# Fitting a nanobody to an acidic face of a TerB family protein

This site on a bacterial tellurite resistance TerB family protein posed a mixed chemical problem. Its helices carried acidic side chains among small nonpolar ones, next to a loop presenting proline, threonine and phenylalanine. A binder had to cover the nonpolar surface without cutting carboxylates off from water and leaving them unpaired.

Target sequence: MTDESLLGRVATKLSEPPSYAEPGQKGSILTVAAASFGSKPTTDDVTQPTGFDPEAAALFEAVVESAYLVANADGHFDDTERAAFEQVVVTACQGAVEEGQVHALIEDLADLVQEDGIDKRIEMVARTISKVDHQQEVLRVASLLAQVSGGVSDEERDVLVKLQRAFELDDAALARALSEAEGAFAE

Starting nanobody: QVQLQESGGGVVGPGGSLRLACAFSGRIRAISIMAWFRQTPGEERDFVAAIPWFGRGASYGDFVEGRFTITRDNAKNTVNLQMNFLKPEDTADYYCAAIGFRYYEGPKTYWGQGTQVTVSS

The two are predicted to dock like this:
């Protein structure tokens, strides 16, 4: 059973920058990417006149996918857990994304994992999220969202290690992410 | 695979109004833009209007000058274009487009068959 108090604490932490963030960072990578989602054009001739921002959309999707891969590590991400995951993402993003959009995104990601397998999806995430600071924040975001099911299981930790390795980050980076997530859960 | 069907085109006098509708079926990606483009024979397609399928905001081509409004109805899987104060230069085939994005492949655009709008002088 999902604890409403826990979901609120996770959403709050997800909306905040990490404790080690540079001064002036306004939110976590998840919320920053969501706020930029669809707000201005970037490079594509077809999408430029529409105002769609493919780079912001790609970053948001990749951050959510990273967290989804961790949360679904054992393949038993049931409807209740999925709904809680979606609710936390929507709440953390404070109106920058809609409930229907996040739900549709999770369905797309579930299909992609089934088509490609987790190792391929981790590769794609790592190619999309190329900045070291963003990669470190992804481990934090994924660890926090794993709390939706009551803590980081051994299977979820294994996926976090795969992400860590794909990002070429050291063990200290993963330890910081887990420490931040455990702090949210303990409160 | 997305399929789109436009309707609502027709003949109208200058200053008149038309409402175009685009019905779609198939799987719409979570990150999708619904748009209208128009084309006259021998010319490139012009951007008319766009709205994200989820999220906020709408955008318009410069020539619209506040005369057109794009709206969506997620429950009916439709996107509409209300066109007011129509001018002869608005005469064109109007195409609905769904632009889905998958971050490692970039945008993928699905087009409807088009609906003719004629503004006769």
């Amino acid at each position: 059973m999902t604890d409403e108090s826990l979901l609120g604490r996770v959403a709050t932490k997800l909306s905040e920058p990490p404790s080690y963030a540079e001064p002036g960072q306004k939110g976590s990578i998840l919320t920053v990417a969501a706020a930029s989602f669809g707000s201005k054009p970037t490079t594509d001739d077809v999408t430029q006149p529409t105002g769609f921002d493919p780079e912001a959309a790609a970053l948001f999707e990749a951050v959510v996918e990273s967290a989804y891969l961790v949360a679904n590590a054992d393949g038993h991400f049931d409807d209740t857990e999925r709904a809680a995951f979606e609710q936390v993402v929507v709440t953390a993003c404070q109106g920058a994304v809609e409930e229907g959009q996040v739900h549709a995104l999770i369905e797309d990601l579930a299909d992609l994992v089934q088509e490609d397998g987790i190792d391929k999806r981790i590769e794609m995430v790592a190619r999309t999220i190329s900045k070291v600071d963003h990669q470190q924040e992804v481990l934090r975001v994924a660890s926090l969202l794993a709390q939706v099911s009551g803590g980081v299981s051994d299977e979820e930790r294994d996926v976090l290690v795969k992400l860590q390795r794909a990002f070429e980050l050291d063990d200290a980076a993963l330890a910081r992410a887990l420490s931040e997530a455990e702090g949210a859960f303990a409160e | 695979q997305v399929q789109l069907q436009e309707s609502g085109g027709g003949v109208v006098g200058p200053g008149g109004s038309l409402r175009l509708a685009c019905a779609f079926s198939g799987r719409i990606r979570a990150i999708s833009i619904m748009a209208w483009f128009r084309q006259t024979p021998g010319e490139e397609r012009d951007f008319v209007a766009a709205i994200p399928w989820f999220g906020r905001g709408a955008s318009y081509g410069d020539f619209v000058e506040g005369r057109f409004t794009i709206t969506r109805d997620n429950a009916k899987n439709t996107v509409n274009l209300q066109m007011n104060f129509l001018k002869p230069e608005d005469t064109a085939d109007y195409y609905c487009a769904a632009i889905g994005f998958r971050y490692y492949e970039g945008p993928k655009t699905y087009w409807g068959q088009g609906t003719q709008v004629t503004v006769s002088s």

Nothing was measured at the bench; all structures and changes in binding were computed predictions. Residues are numbered sequentially along each chain, without an antibody numbering scheme.

## The target loop and its surroundings

The first variant combined p.Ala50Val with p.Tyr103Trp, and predicted affinity decreased. In the starting nanobody, Ala50 of CDR2 lay against target Thr50, while Tyr103 of CDR3 nestled among the helices and hydrogen-bonded to target Glu65 and Arg121. The variant could not be placed reliably on the target. Added bulk or loss of the tyrosine hydroxyl might have been responsible, and the starting design was retained.

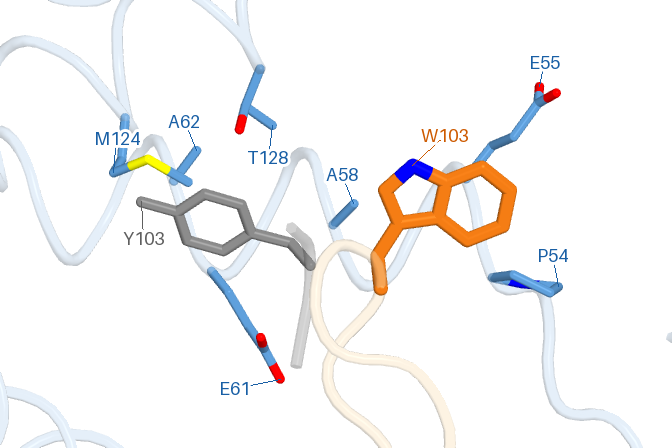
The p.Tyr103Trp substitution, with the old side chain in gray, the new one in orange and target residues, including Glu61, Met124 and Thr128, in blue. Each close-up shows one of several predicted models, with close polar atoms joined by dashes; the discussion ignores those that don't recur across predictions.

With p.Ile33Trp in CDR1, predicted affinity increased. Tryptophan met the same target residues as isoleucine, Thr50 and Phe52, but the nanobody shifted. Its Arg29 and Arg102 gained salt bridges to target Asp111 and Glu61, respectively, and its Phe101 reached Glu61, while its Phe47, Ala50 and Ser59 lost contacts with target Thr50. The broad indole may have seated the binder more favorably against the acidic helices. This became the best design so far.

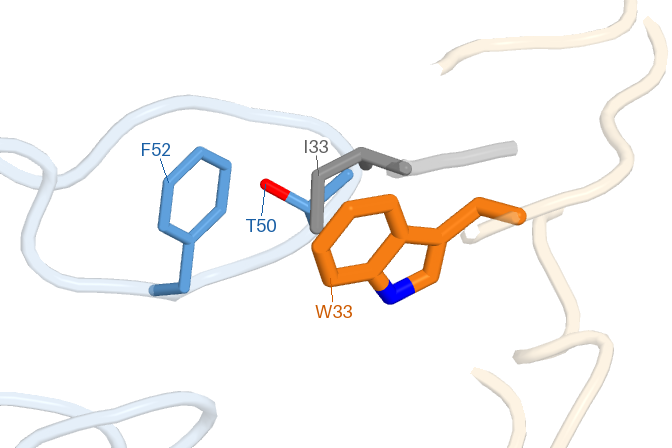
The p.Ile33Trp substitution beside target Thr50 and Phe52.

Pairing p.Trp33Leu with p.Gly55Tyr caused a large decrease in predicted affinity. In a shifted pose, leucine rested on target Pro49 instead of Thr50 and Phe52, and the new CDR2 tyrosine only grazed target Phe52 and Gln101, much as glycine had grazed Glu98. Poorer coverage of the loop was a plausible cause, although the substitutions were not separated.

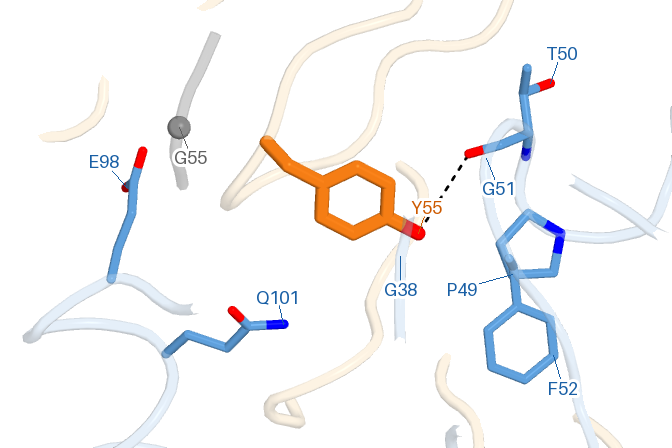
The p.Gly55Tyr substitution with nearby target residues, including Phe52, Glu98 and Gln101.

The CDR1 substitutions p.Arg29His and p.Trp33Gly together decreased predicted affinity. Histidine hydrogen-bonded to target Asp108 and touched Leu112, but lacked arginine's salt bridges to Asp108 and Asp111, as expected of a mostly neutral side chain. Glycine scarcely reached target Phe52, which tryptophan had covered. The nanobody also adopted a different pose, so the effect was more than local.

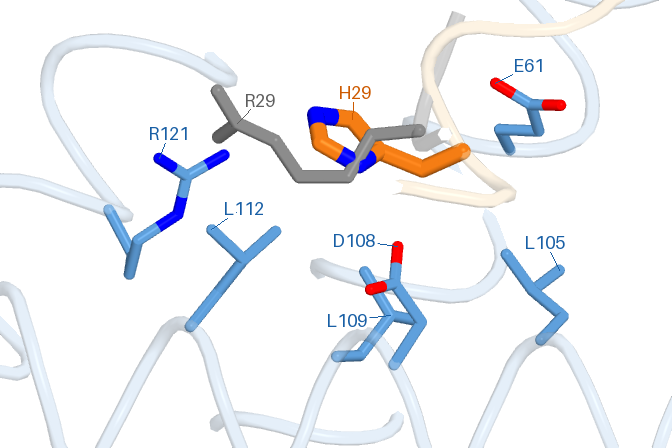
The p.Arg29His substitution near target Asp108 and Leu112, with the old binder superimposed on the new pose.

After p.Ala50Ser, predicted affinity was essentially unchanged. Both alanine and serine merely brushed target Pro49, so the added hydroxyl apparently had little to engage. A new contact between binder Trp33 and target Gly51 brought no evident benefit, and Ala50 stayed.

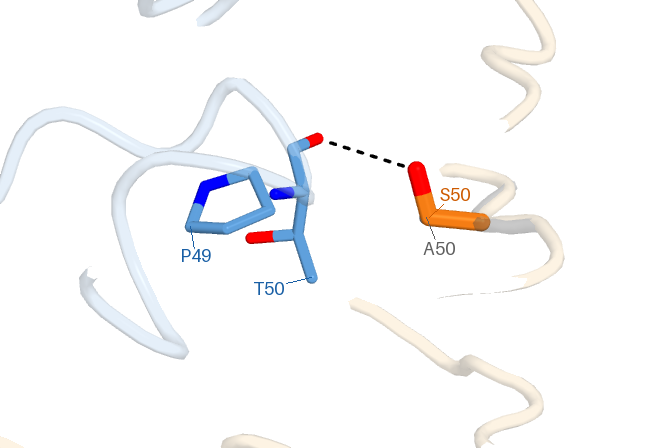
The p.Ala50Ser substitution beside target Pro49 and Thr50, with the old binder overlaid on the new pose.

## Aromatic side chains across the CDRs

In CDR3, p.Tyr104His decreased predicted affinity. Either ring lay against target Leu112, but the pose moved and binder Arg102 lost its hydrogen bond to the backbone of target Ala104. The smaller, more polar histidine may have been a poorer brace for CDR3.

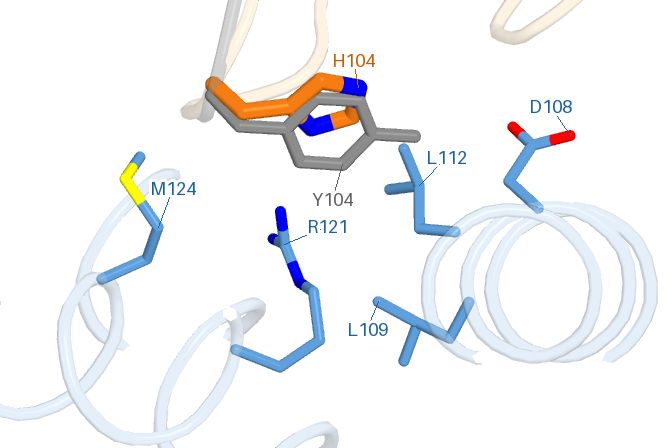
The p.Tyr104His substitution among target residues including Leu109, Leu112 and Met124.

On its own, p.Trp33Phe sharply decreased predicted affinity. Phenylalanine still contacted target Thr50 and Phe52, and the shifted nanobody even added contacts with that loop. However, binder Arg29 lost its salt bridge to target Asp108, binder Phe54 left target Gly100, and binder Phe101 left target Phe52. An aromatic ring alone seemed insufficient: the particular shape of tryptophan probably helped position the rest of the interface.

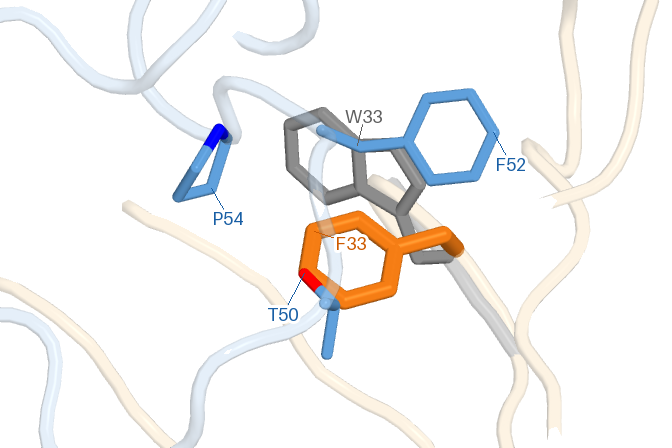
The p.Trp33Phe substitution with target Thr50, Phe52 and Pro54, the old binder being superimposed on the new pose.

The CDR3 substitution p.Phe101Ala produced a large decrease in predicted affinity. Phenylalanine had spanned target Phe52, Pro54, Ala57, Ala58 and Glu61, where the loop met a helix, and the alanine variant had no dependable modelled pose. A methyl group presumably could not cover this largely nonpolar patch.

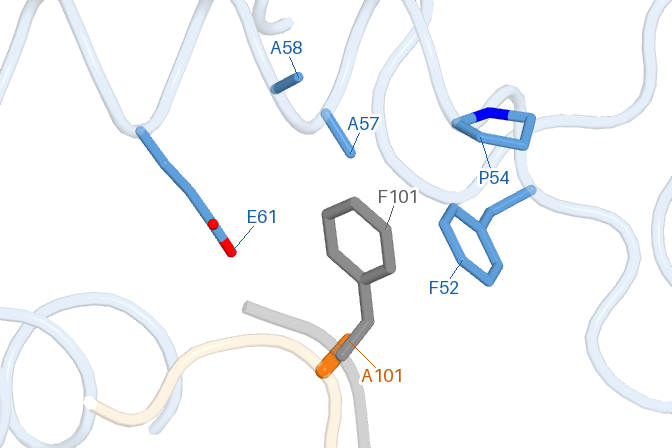
The p.Phe101Ala variant placed on the earlier design's pose, near target Phe52, Pro54, Ala57 and Ala58.

When p.Phe54Trp was introduced in CDR2, predicted affinity increased. Tryptophan kept phenylalanine's target partners, Glu98, Gly100 and Gln101, and the binder's framework Phe37 gained a contact with target Val46. Glycine leaves the backbone exposed, so a wider flat ring may have covered this spot more fully. Trp54 joined Trp33 in the best design so far.

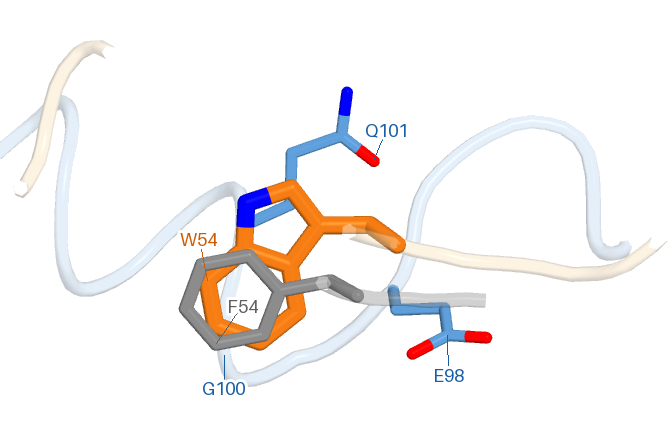
The p.Phe54Trp substitution against target Glu98, Gly100 and Gln101.

For p.Phe101Lys with p.Tyr103Ser, predicted affinity decreased steeply. No trustworthy pose emerged, leaving only the former contacts as a guide. Lysine put a charge where phenylalanine had covered nonpolar surface, and serine was probably too short to reproduce tyrosine's packing or its hydrogen bonds to target Glu65 and Arg121.

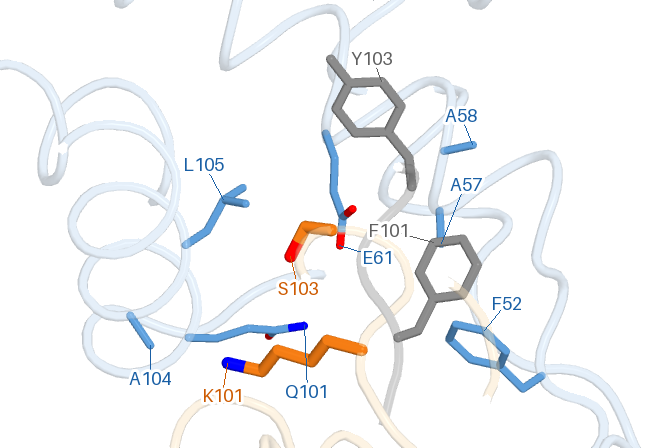
The p.Phe101Lys and p.Tyr103Ser variant overlaid on the earlier design's pose, with target residues including Phe52, Ala58 and Glu61.

## Small residues in CDR1 and CDR2

A variant carrying p.Gly55Lys showed decreased predicted affinity. The glycine backbone had hydrogen-bonded to target Glu98, whereas lysine bonded to the backbone of target Ala96 and formed no salt bridge. New links from binder Arg27 to target Asp111 and from binder Trp33 to target Thr50 did not compensate. Glycine may have allowed a backbone shape that larger residues disfavored.

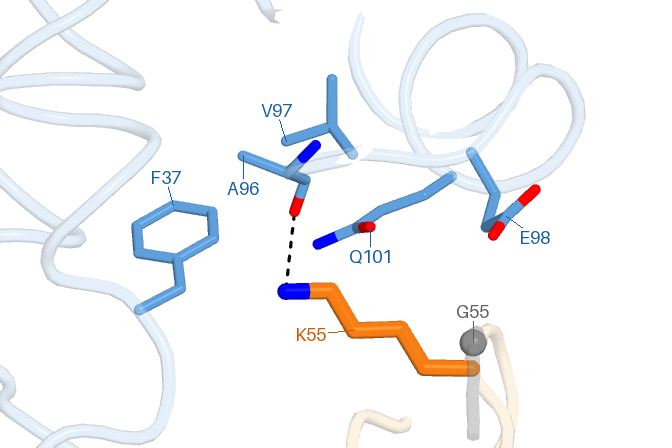
The p.Gly55Lys substitution near target Ala96, Val97 and Glu98.

Together, p.Ser32Val and p.Ala58Thr increased predicted affinity. In CDR1, serine had hardly reached target Phe52, whereas valine settled against it. Binder position 58 in CDR2 made no lasting target contact before or after. Better nonpolar packing was a plausible explanation, but neither substitution was tested alone, and both were carried forward.

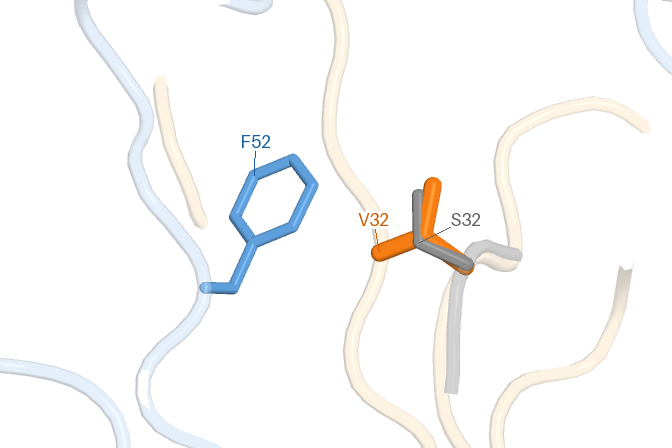
The p.Ser32Val substitution next to target Phe52.

## CDR3 and its neighbors

Combining p.Arg102Tyr and p.Tyr103Asp greatly decreased predicted affinity. Arg102 had formed salt bridges with target Glu61 and Asp108, bonded to the Ala104 backbone and leaned on Leu105; its replacement found no stable partner. In a different pose, binder Asp103 paired with target Arg121 and touched Met124, but also sat near the like charge of target Asp116. Removing a positive charge while adding a negative one probably suited this acidic face poorly.

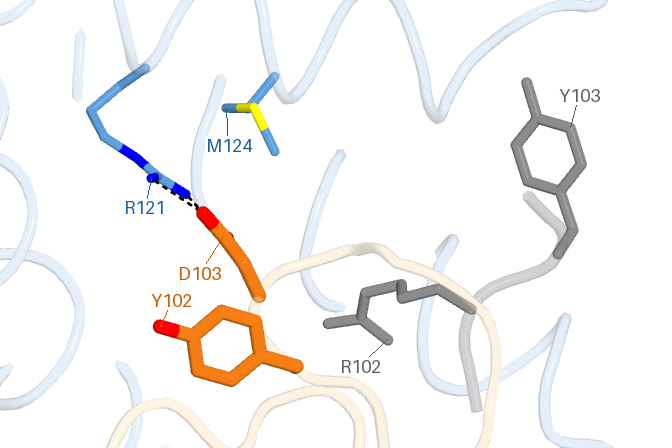
The p.Arg102Tyr and p.Tyr103Asp substitutions with target Arg121 and Met124, the old binder being overlaid on the new pose.

With p.Tyr103Asp and p.Thr109His, predicted affinity decreased by a wide margin, and the binding mode was unresolved. Binder Thr109 had made no persistent target contact, whereas Tyr103 had lain against target Ala58, Glu61, Ala62, Glu65 and Thr128. A carboxylate among those glutamates was the likelier cause, though an effect of histidine could not be excluded.

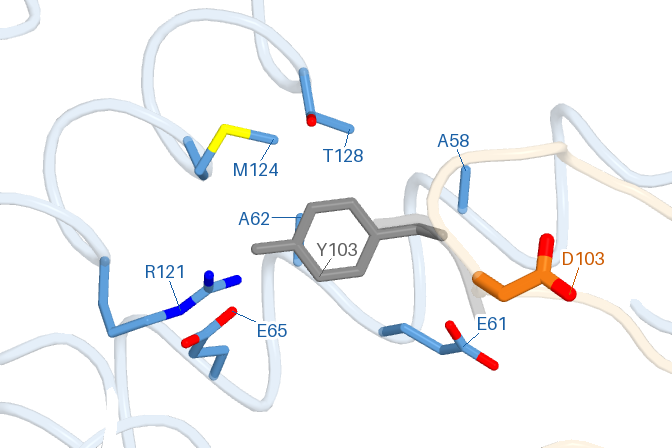
The p.Tyr103Asp substitution near target Glu61, Glu65 and Arg121, with the variant placed on the earlier design's pose.

The pair p.Arg102Lys and p.Tyr103Ser led to a large decrease in predicted affinity, with no reliable placement on the target. Lysine preserved the charge that had paired with target Glu61 and Asp108, but lacked arginine's broad array of hydrogen-bond donors. Serine kept a hydroxyl without the ring that had carried it to target Glu65 and Arg121. Shape and reach therefore seemed to matter, although the share of each substitution was unknown.

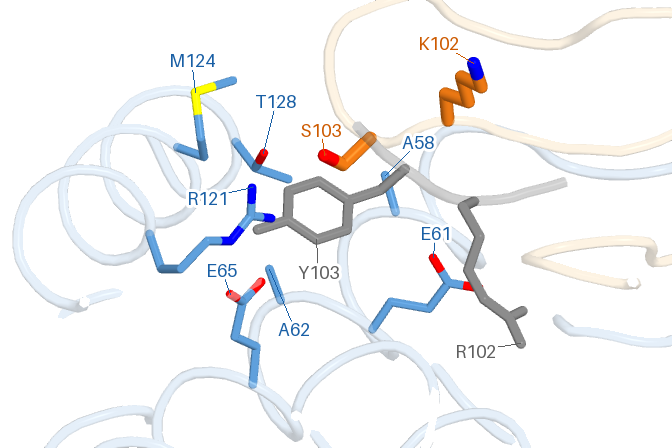
The p.Arg102Lys and p.Tyr103Ser substitutions with target residues including Glu61, Glu65 and Arg121.

When p.Ala50Leu accompanied p.Ile99Leu, predicted affinity decreased sharply. Both original residues had only skimmed target Thr50. In a shifted pose, binder Leu50 pressed against target Pro49 and Phe52 and binder Trp33 also reached Pro49, while Leu99 in CDR3 had no consistent target partner. The added contacts did not explain the decrease; either leucine may have nudged the nanobody out of a better arrangement.

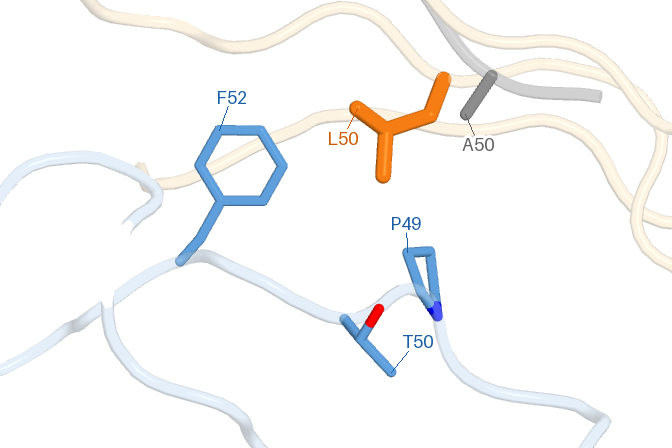
The p.Ala50Leu substitution beside target Pro49, Thr50 and Phe52.

## The whole interface

The best design overall carried p.Ser32Val, p.Trp33's parent substitution p.Ile33Trp, p.Phe54Trp and p.Ala58Thr. Its predicted affinity was far higher than that of the starting nanobody, and its interface was modelled with confidence.

Final nanobody: QVQLQESGGGVVGPGGSLRLACAFSGRIRAIVWMAWFRQTPGEERDFVAAIPWWGRGTSYGDFVEGRFTITRDNAKNTVNLQMNFLKPEDTADYYCAAIGFRYYEGPKTYWGQGTQVTVSS

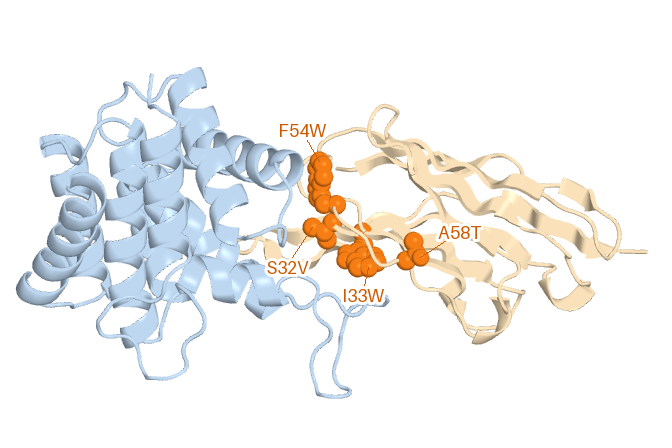
The whole final complex, with the target in pale blue, the binder in pale orange and the side chains that differ from the start as orange spheres.

The predictions favored a binder with aromatic side chains on the target's loop and helices, and arginines facing its carboxylates. In CDR3, that meant Phe101 over the nonpolar patch around target Pro54, Arg102 bridging target Glu61 and Asp108, Tyr103 reaching target Glu65 and Arg121, and Tyr104 against target Leu112. In CDR1, it meant Trp33 on target Thr50 and Phe52, probably helped by nonpolar Val32 beside it and by Arg29 pairing with target Glu107, Asp108 and Asp111. In CDR2, the preference was for a broad Trp54 over target Gly100, followed by Gly55.

The predictions disfavored smaller replacements for binder Trp33 or Phe101, histidine at position 104 and long or bulky side chains at 55. Every variant that replaced Arg29, Arg102 or Tyr103, or put a branched side chain at 50, also had lower predicted affinity, though each carried a second substitution. Extra contacts alone were a poor guide, since several variants gained them while predicted affinity decreased.